# Mutating a nanobody against the transcriptional regulator BlaI

The target is the transcriptional regulator BlaI from Actinomycetes: MTARKTTSRASRRTAARQTRPLPGLGELEAAIMDVVWRTDDAVRVRDVLDELEPLRKPAYTTVMTVMDNLYRKGWLSRELDGRAYSYQATRDRIQAATDALRELLADSGDPAAALLHFARSATTAESRALTRGLKERGRRR

The starting nanobody, numbered sequentially along its chain: QVQLVESGGGLVQAEGSLRLSCLVSGDISETYALGWYRQAPGKQREFVARISSSGSTKYADSVRGRFTISKDNSKKTLYLQMGSLQPEDTAVYYCRLYQQDAYWGQGTQVTVSS

This is the structural model for those sequences.
């Protein structure tokens, strides 16, 4: 267990720091998505580069290539804005996590069995969330 | 192919209210974010509001507290409730779907008279 680093004012204002990458994202991909998820509007490659940790900044072309890959993988939406692309997330972090979870279940070979096993060992908080979600689904049907 | 059809625009007096709708149709992935943008004459299109499938919302500072974005998944419809309208809100309002390539509606005109 590591203490969180004491932070400058700028670091404290960025709330989505230091989370583990979602499945399917490498470390730089996850860092880029964190910048994108906290932005109110579209970003260009330069905007993302400027927001990444200054101690170990990748080259502009590295960020550009990774953002293009994220677009191709469906993580980023883009639009041509003048001579350069402007990017935003296709889904928020919670929806992206839900999609990743569904993919893991599909890859398990037996999604029903995996869900049953998970439910048998669910924490109280997980059980409460599942119960609420299933009740809400039932009402919408 | 995805289609977005905005409706509900019109002429309204200052301090009035209006609700815009955007019907989302076609083969869509069910979980993408949706948003509203607007473009006043002679200006660049600007962000207004965005909502995710989880219900998380973001607003431009110029509309925060006056506009509310919402959606009804069963009707495949995105809404923008606009209150306390001012002449500066006069614009064509566009619906956006945040797939890999952005999809836009044709727009609906909102005109706020003083």
């Amino acid at each position: 267990m590591t203490a969180r680093k004491t932070t400058s004012r700028a670091s404290r204002r960025t709330a989505a720091r230091q989370t583990r990458p979602l499945p399917g994202l490498g470390e730089l991909e996850a860092a880029i998505m964190d910048v994108v998820w906290r932005t109110d509007d579209a970003v260009r490659v330069r905007d993302v580069l400027d927001e990444l940790e200054p101690l170990r900044k990748p080259a502009y072309t590295t960020v550009m290539t990774v953002m293009d890959n994220l677009y191709r993988k469906g993580w980023l939406s883009r639009e041509l804005d003048g001579r350069a692309y402007s990017y935003q997330a296709t889904r928020d972090r919670i929806q992206a996590a839900t999609d990743a979870l569904r993919e893991l279940l599909a890859d398990s070979g037996d999604p029903a069995a995996a869900l049953l096993h998970f439910a048998r060992s669910a924490t109280t908080a997980e059980s409460r969330a599942l119960t609420r979600g299933l009740k809400e689904r039932g009402r919408r049907r | 192919q995805v289609q977005l059809v905005e409706s509900g625009g019109g002429l309204v007096q200052a301090e009035g209210s209006l609700r815009l709708s955007c019907l989302v149709s076609g083969d869509i992935s069910e979980t993408y974010a949706l948003g509203w943008y607007r473009q006043a004459p002679g200006k660049q299109r600007e962000f207004v509001a965005r909502i995710s499938s989880s219900g998380s919302t973001k607003y431009a500072d110029s509309v925060r507290g006056r506009f509310t974005i919402s959606k009804d998944n069963s009707k495949k419809t995105l809404y923008l409730q606009m209150g306390s309208l001012q002449p500066e809100d006069t614009a064509v309002y566009y619906c956006r779907l945040y797939q890999q390539d952005a999809y836009w509606g044709q727009g609906t005109q909102v005109t706020v008279s003083s």

All structures and effects on binding described here are computed predictions, not measurements.

## K58→R

K58, in the binder's CDR2, rests against D40 in a target loop. With arginine in its place, the candidate ranks about level with the starting design, which remains the reference. R58 makes the same contact, so the two long, positively charged side chains appear interchangeable in this setting.

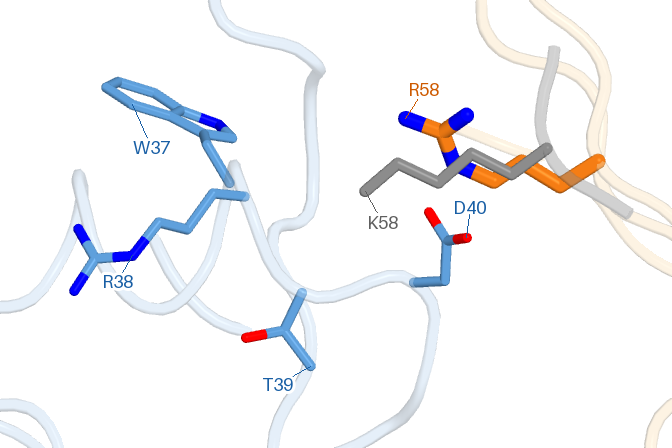
K58→R beside target W37, R38, T39 and D40, with the old side chain in gray, the new one in orange and target residues in blue. Each close-up shows one of several predicted models, with close polar atoms joined by dashes; a bond that most other predictions lack is treated as absent in the text.

## Y32→W

The binder's Y32, in CDR1, lies against T90 in a target loop. Tryptophan here is predicted to be severely damaging and is dropped. No reliable binding arrangement emerges, possibly because the fused rings need more room than the single ring of tyrosine.

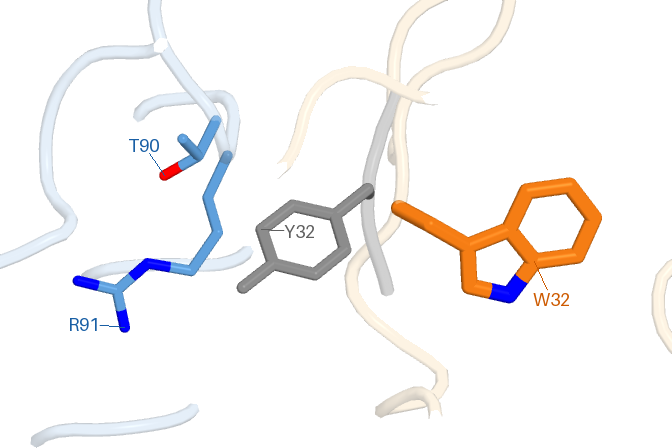
Y32→W near target T90 and R91.

## A33→M

The neighboring CDR1 residue, A33, forms a backbone-to-backbone hydrogen bond with target T90. The methionine candidate ranks higher and becomes the reference. M33 keeps that bond and adds packing against target A89, T90 and R91. Its flexible, nonpolar side chain probably covers surface that alanine is too short to reach.

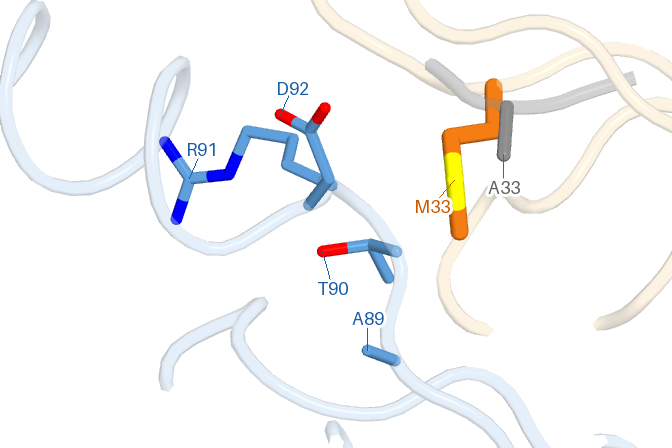
A33→M with target A89, T90, R91 and D92.

## Y98→R

In the binder's CDR3, Y98 packs against Q88 on a target strand. Substituting arginine makes the candidate rank far lower, so tyrosine stays.

R98 still touches Q88 and even hydrogen-bonds to it, but contacts disappear elsewhere: binder M33 leaves target A89, binder Q100 leaves target G74, and binder R50 loses a hydrogen bond to the backbone of target D40. The flat aromatic ring may support the surrounding fit in a way that a flexible, charged chain cannot.

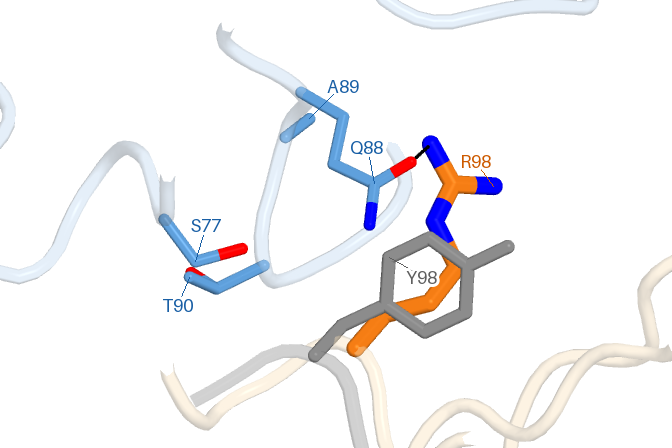
Y98→R with target S77, Q88, A89 and T90.

## S53→T

S53, in the binder's CDR2, touches and hydrogen-bonds to Q95 on a target helix. Threonine is predicted to be damaging and is not kept. T53 retains the packing but loses the hydrogen bond, and binder T31 also loses touch with Q95. The extra methyl group may keep the hydroxyl from pointing toward its partner.

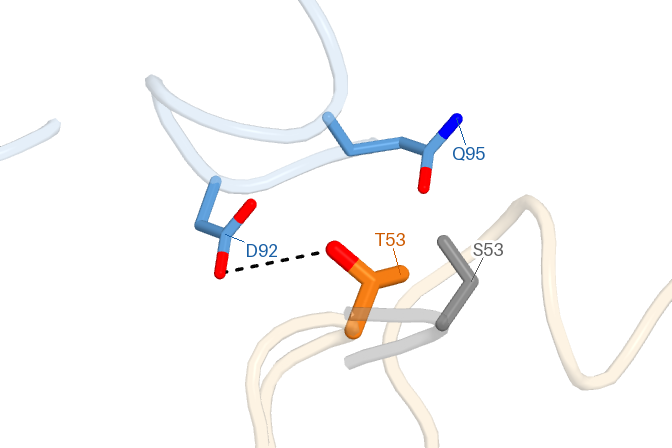
S53→T near target D92 and Q95.

## R96→Y

The binder's R96, at the base of CDR3, hydrogen-bonds to target strand residues S77 and Q88. With tyrosine, the candidate ranks far lower and the reference stands. The complex cannot be placed with confidence. A plausible reason is that a rigid ring with one hydroxyl cannot replace arginine's reach and multiple hydrogen-bond donors.

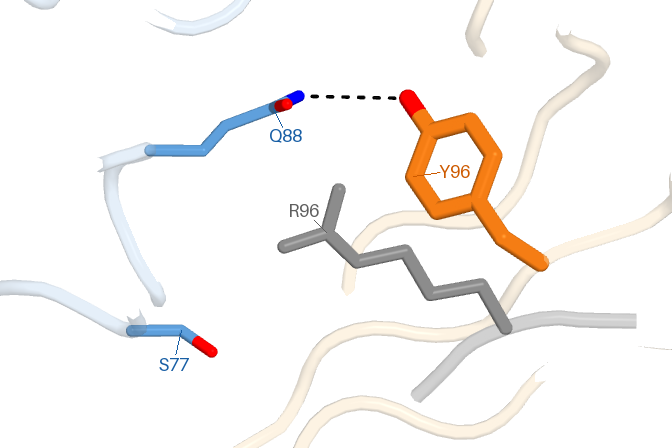
R96→Y with target S77 and Q88.

## Q100→W

Q100, in the binder's CDR3, hydrogen-bonds to the backbone of target Y71 and R72, packs against Y71 and G74, and pairs its own backbone with that of target R78. Tryptophan is predicted to be highly damaging and is discarded. No dependable docking is found, which suggests that the large indole does not fit where the target's helix gives way to a loop.

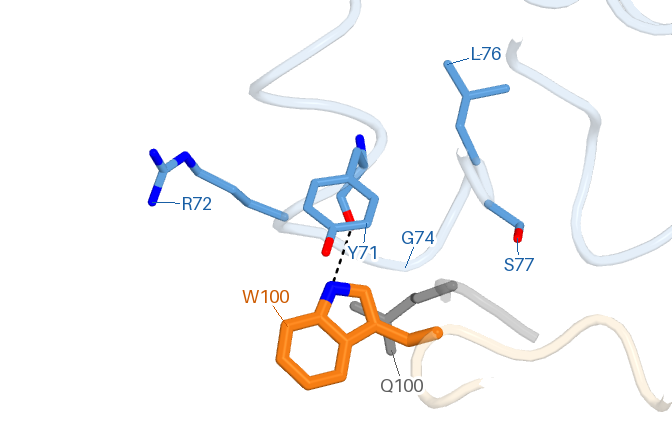
Q100→W among target Y71, R72, G74, L76 and S77.

## K58→R + Q100→P

In the current reference, binder K58 forms a salt bridge with target D40, while binder Q100 has the contacts just described. Together, arginine and proline are predicted to be advantageous, and both are carried into a new reference.

R58 keeps the salt bridge and adds a hydrogen bond to the backbone of target W37. P100 gives up glutamine's side-chain hydrogen bonds but preserves the backbone bond to target R78 and packs against target Y71, G74 and T90. Elsewhere, binder T31 and Y32 engage target R91, and binder R50 bonds to the backbone of target T39.

Proline may offer a compact fit while stiffening CDR3. K58→R alone made no clear difference earlier, but proline is not tested alone, so the gain belongs to the pair.

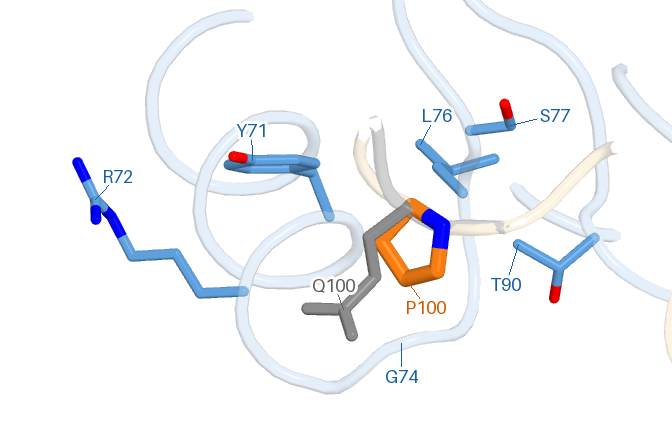
Q100→P among target Y71, R72, G74, L76, S77 and T90.

## Y98→R with R58 and P100 in place

Binder Y98 now packs against both Q88 and T90 of the target. On this background arginine ranks far lower and is rejected, with no trustworthy model of the complex. The ring seems to matter here too, perhaps as a broad surface spanning the target's strand and the adjoining loop.

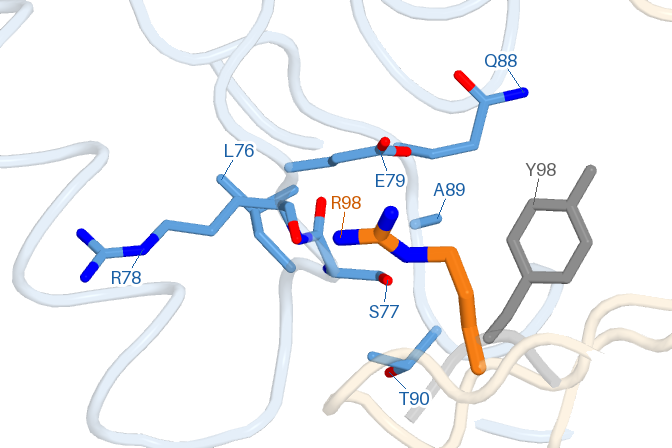
Y98→R, with the variant laid onto the earlier design's pose, near target L76, S77, R78, E79, Q88, A89 and T90.

## T31→Y + Y98→R

The binder's T31, in CDR1, hydrogen-bonds to target R91 and touches both R91 and Q95, while Y98 lies against target Q88 and T90. Changing both is predicted to be strongly damaging, and neither mutation is retained. The binding arrangement is again uncertain. Since Y98→R does this by itself, the result says little about tyrosine at position 31.

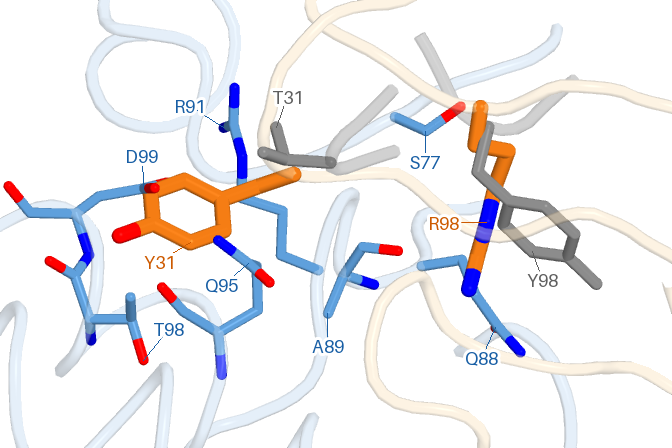
T31→Y + Y98→R, with the variant laid onto the earlier design's pose, near target S77, Q88, A89, R91, Q95, T98 and D99.

## E30→D + Y98→R

Binder E30, in CDR1, has no persistent contact with the target, whereas Y98 covers target Q88 and T90. This candidate ranks far below the reference and is set aside. It too yields no credible docking. Losing the tyrosine is a sufficient explanation, and shortening the acidic side chain does not compensate.

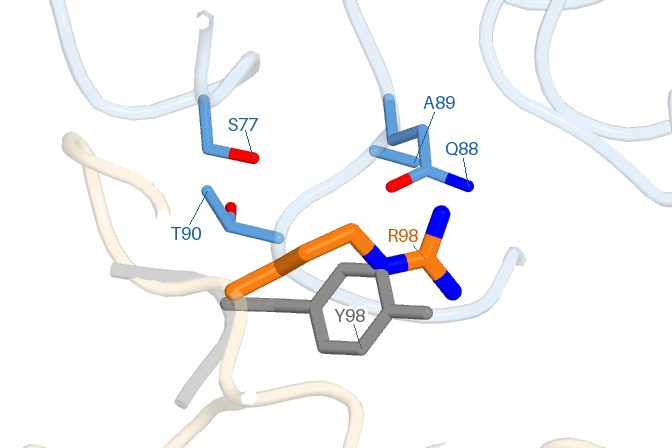
Y98→R beside target S77, Q88, A89 and T90.

## Q99→T

Q99, in the binder's CDR3, makes a backbone hydrogen bond with target S77. Threonine ranks higher, and this candidate takes over as the reference.

T99 makes the same bond, so its own contacts do not explain the gain. New packing appears elsewhere: binder F47 on target D40, binder R50 on target Q88, and binder Y98 on target S77. Threonine's branched side chain favors an extended backbone and may help CDR3 settle along the target strand.

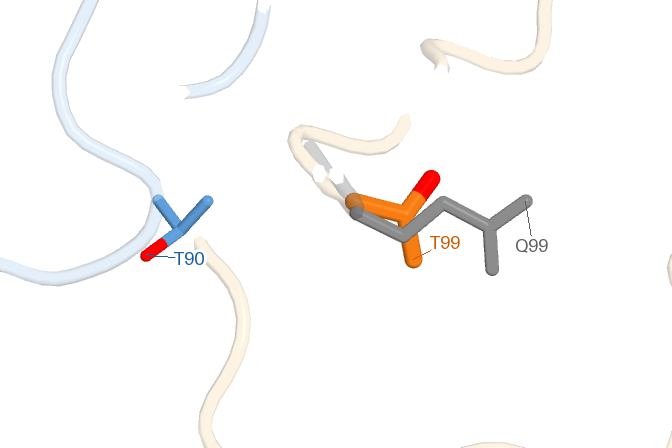
Q99→T near target T90.

## S53→K + D101→S

Binder S53 hydrogen-bonds to target Q95, and D101, in CDR3, both bonds to and packs against target Y71. The double mutant ranks lower, so the reference is unchanged.

K53 touches Q95 without the hydrogen bond, and S101 keeps the bond to Y71 without the packing. Binder T31 trades its bond to target R91 for one to target D99, and binder P100 gains contact with target G74. Binder Y32 and F47 lose their packing on target R91 and D40, respectively. The missing Q95 bond echoes S53→T, but either mutation could be responsible.

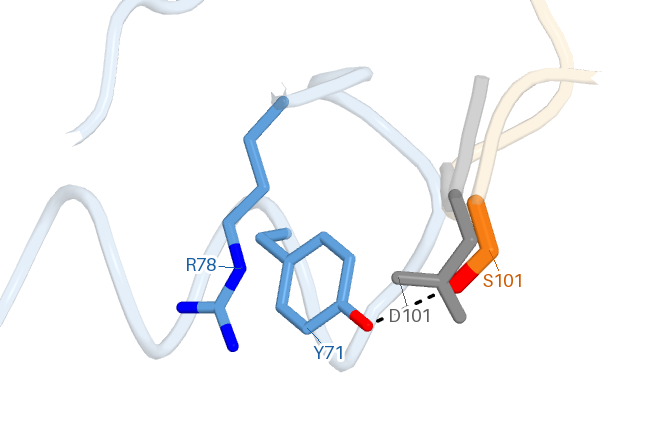
D101→S with target Y71 and R78.

## Y32→F

Binder Y32 now rests on target T90 and R91. Phenylalanine is predicted to be tolerated, with no clear gain, and the reference keeps tyrosine. F32 preserves both contacts. Taken with the tryptophan result, this suggests that ring size matters more here than the hydroxyl.

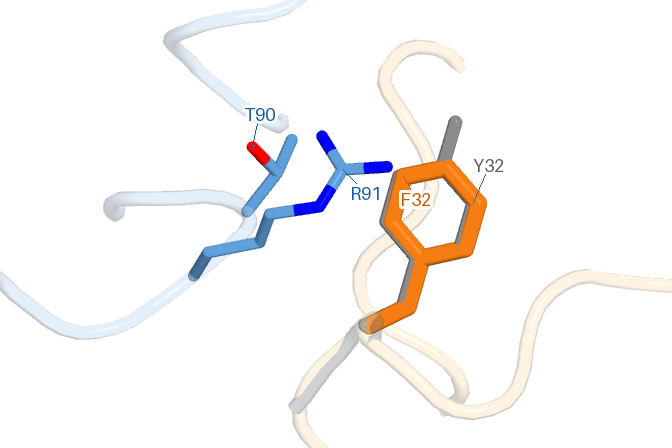
Y32→F beside target T90 and R91.

## S29→D

S29, in the binder's CDR1, only grazes target R91. The aspartate candidate ranks about the same as the reference and is not adopted. D29 does form a salt bridge with R91, but at the interface's edge that attraction may only offset the cost of drawing both charges away from water.

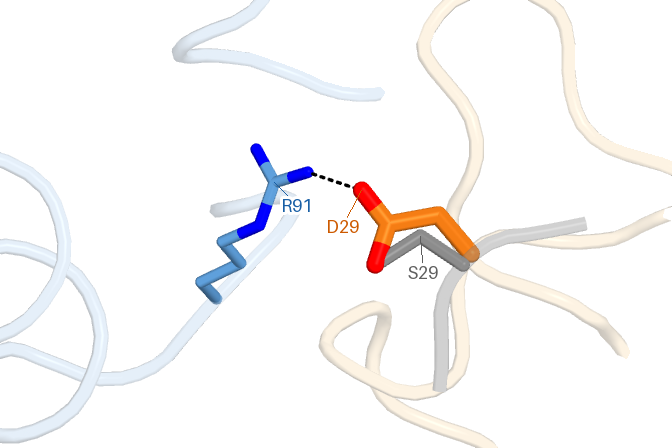
S29→D with target R91.

## What BlaI asks of a binder

The best design carries A33→M + K58→R + Q99→T + Q100→P. It ranks far higher than the starting nanobody, and its interface is predicted with confidence.

Its sequence is: QVQLVESGGGLVQAEGSLRLSCLVSGDISETYMLGWYRQAPGKQREFVARISSSGSTRYADSVRGRFTISKDNSKKTLYLQMGSLQPEDTAVYYCRLYTPDAYWGQGTQVTVSS

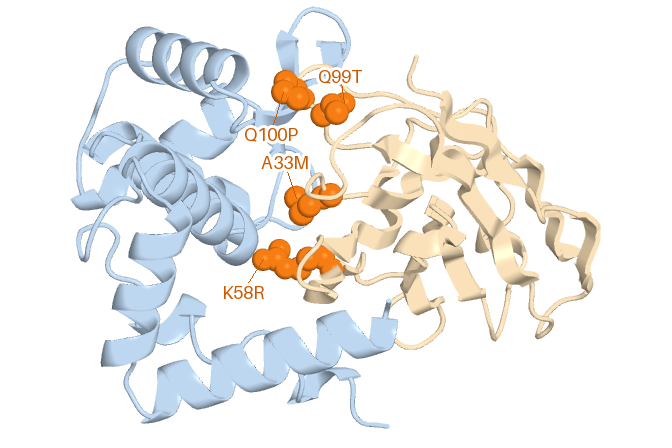
The whole final complex, with the target in pale blue, the binder in pale orange and side chains that differ from the start as orange spheres.

Along the target's strands, the predictions favor a CDR3 that makes backbone hydrogen bonds with S77 and R78. Binder R96 supplies a long hydrogen-bond donor to target S77, and Y98 lays an aromatic ring across target S77, Q88 and T90. Threonine suits binder position 99, while compact P100, favored together with R58, joins D101 against target Y71.

Over target A89 to D92, the predictions favor methionine at binder position 33 and a single aromatic ring at 32, with T31 bonding to target R91. Small hydroxyl side chains provide further hydrogen bonds, from binder S52 and S54 to target D92 and from S53 to target Q95. The loop around target D40 accepts a positive charge at binder position 58, alongside contacts from R50 and F47.

The predictions argue against tryptophan at binder positions 32 and 100, tyrosine at 96, arginine at 98, and changes that cost position 53 its hydrogen bond. An added salt bridge or hydrogen bond is not enough in itself: the favored mutations preserve the backbone pairing and come with more extensive packing around it.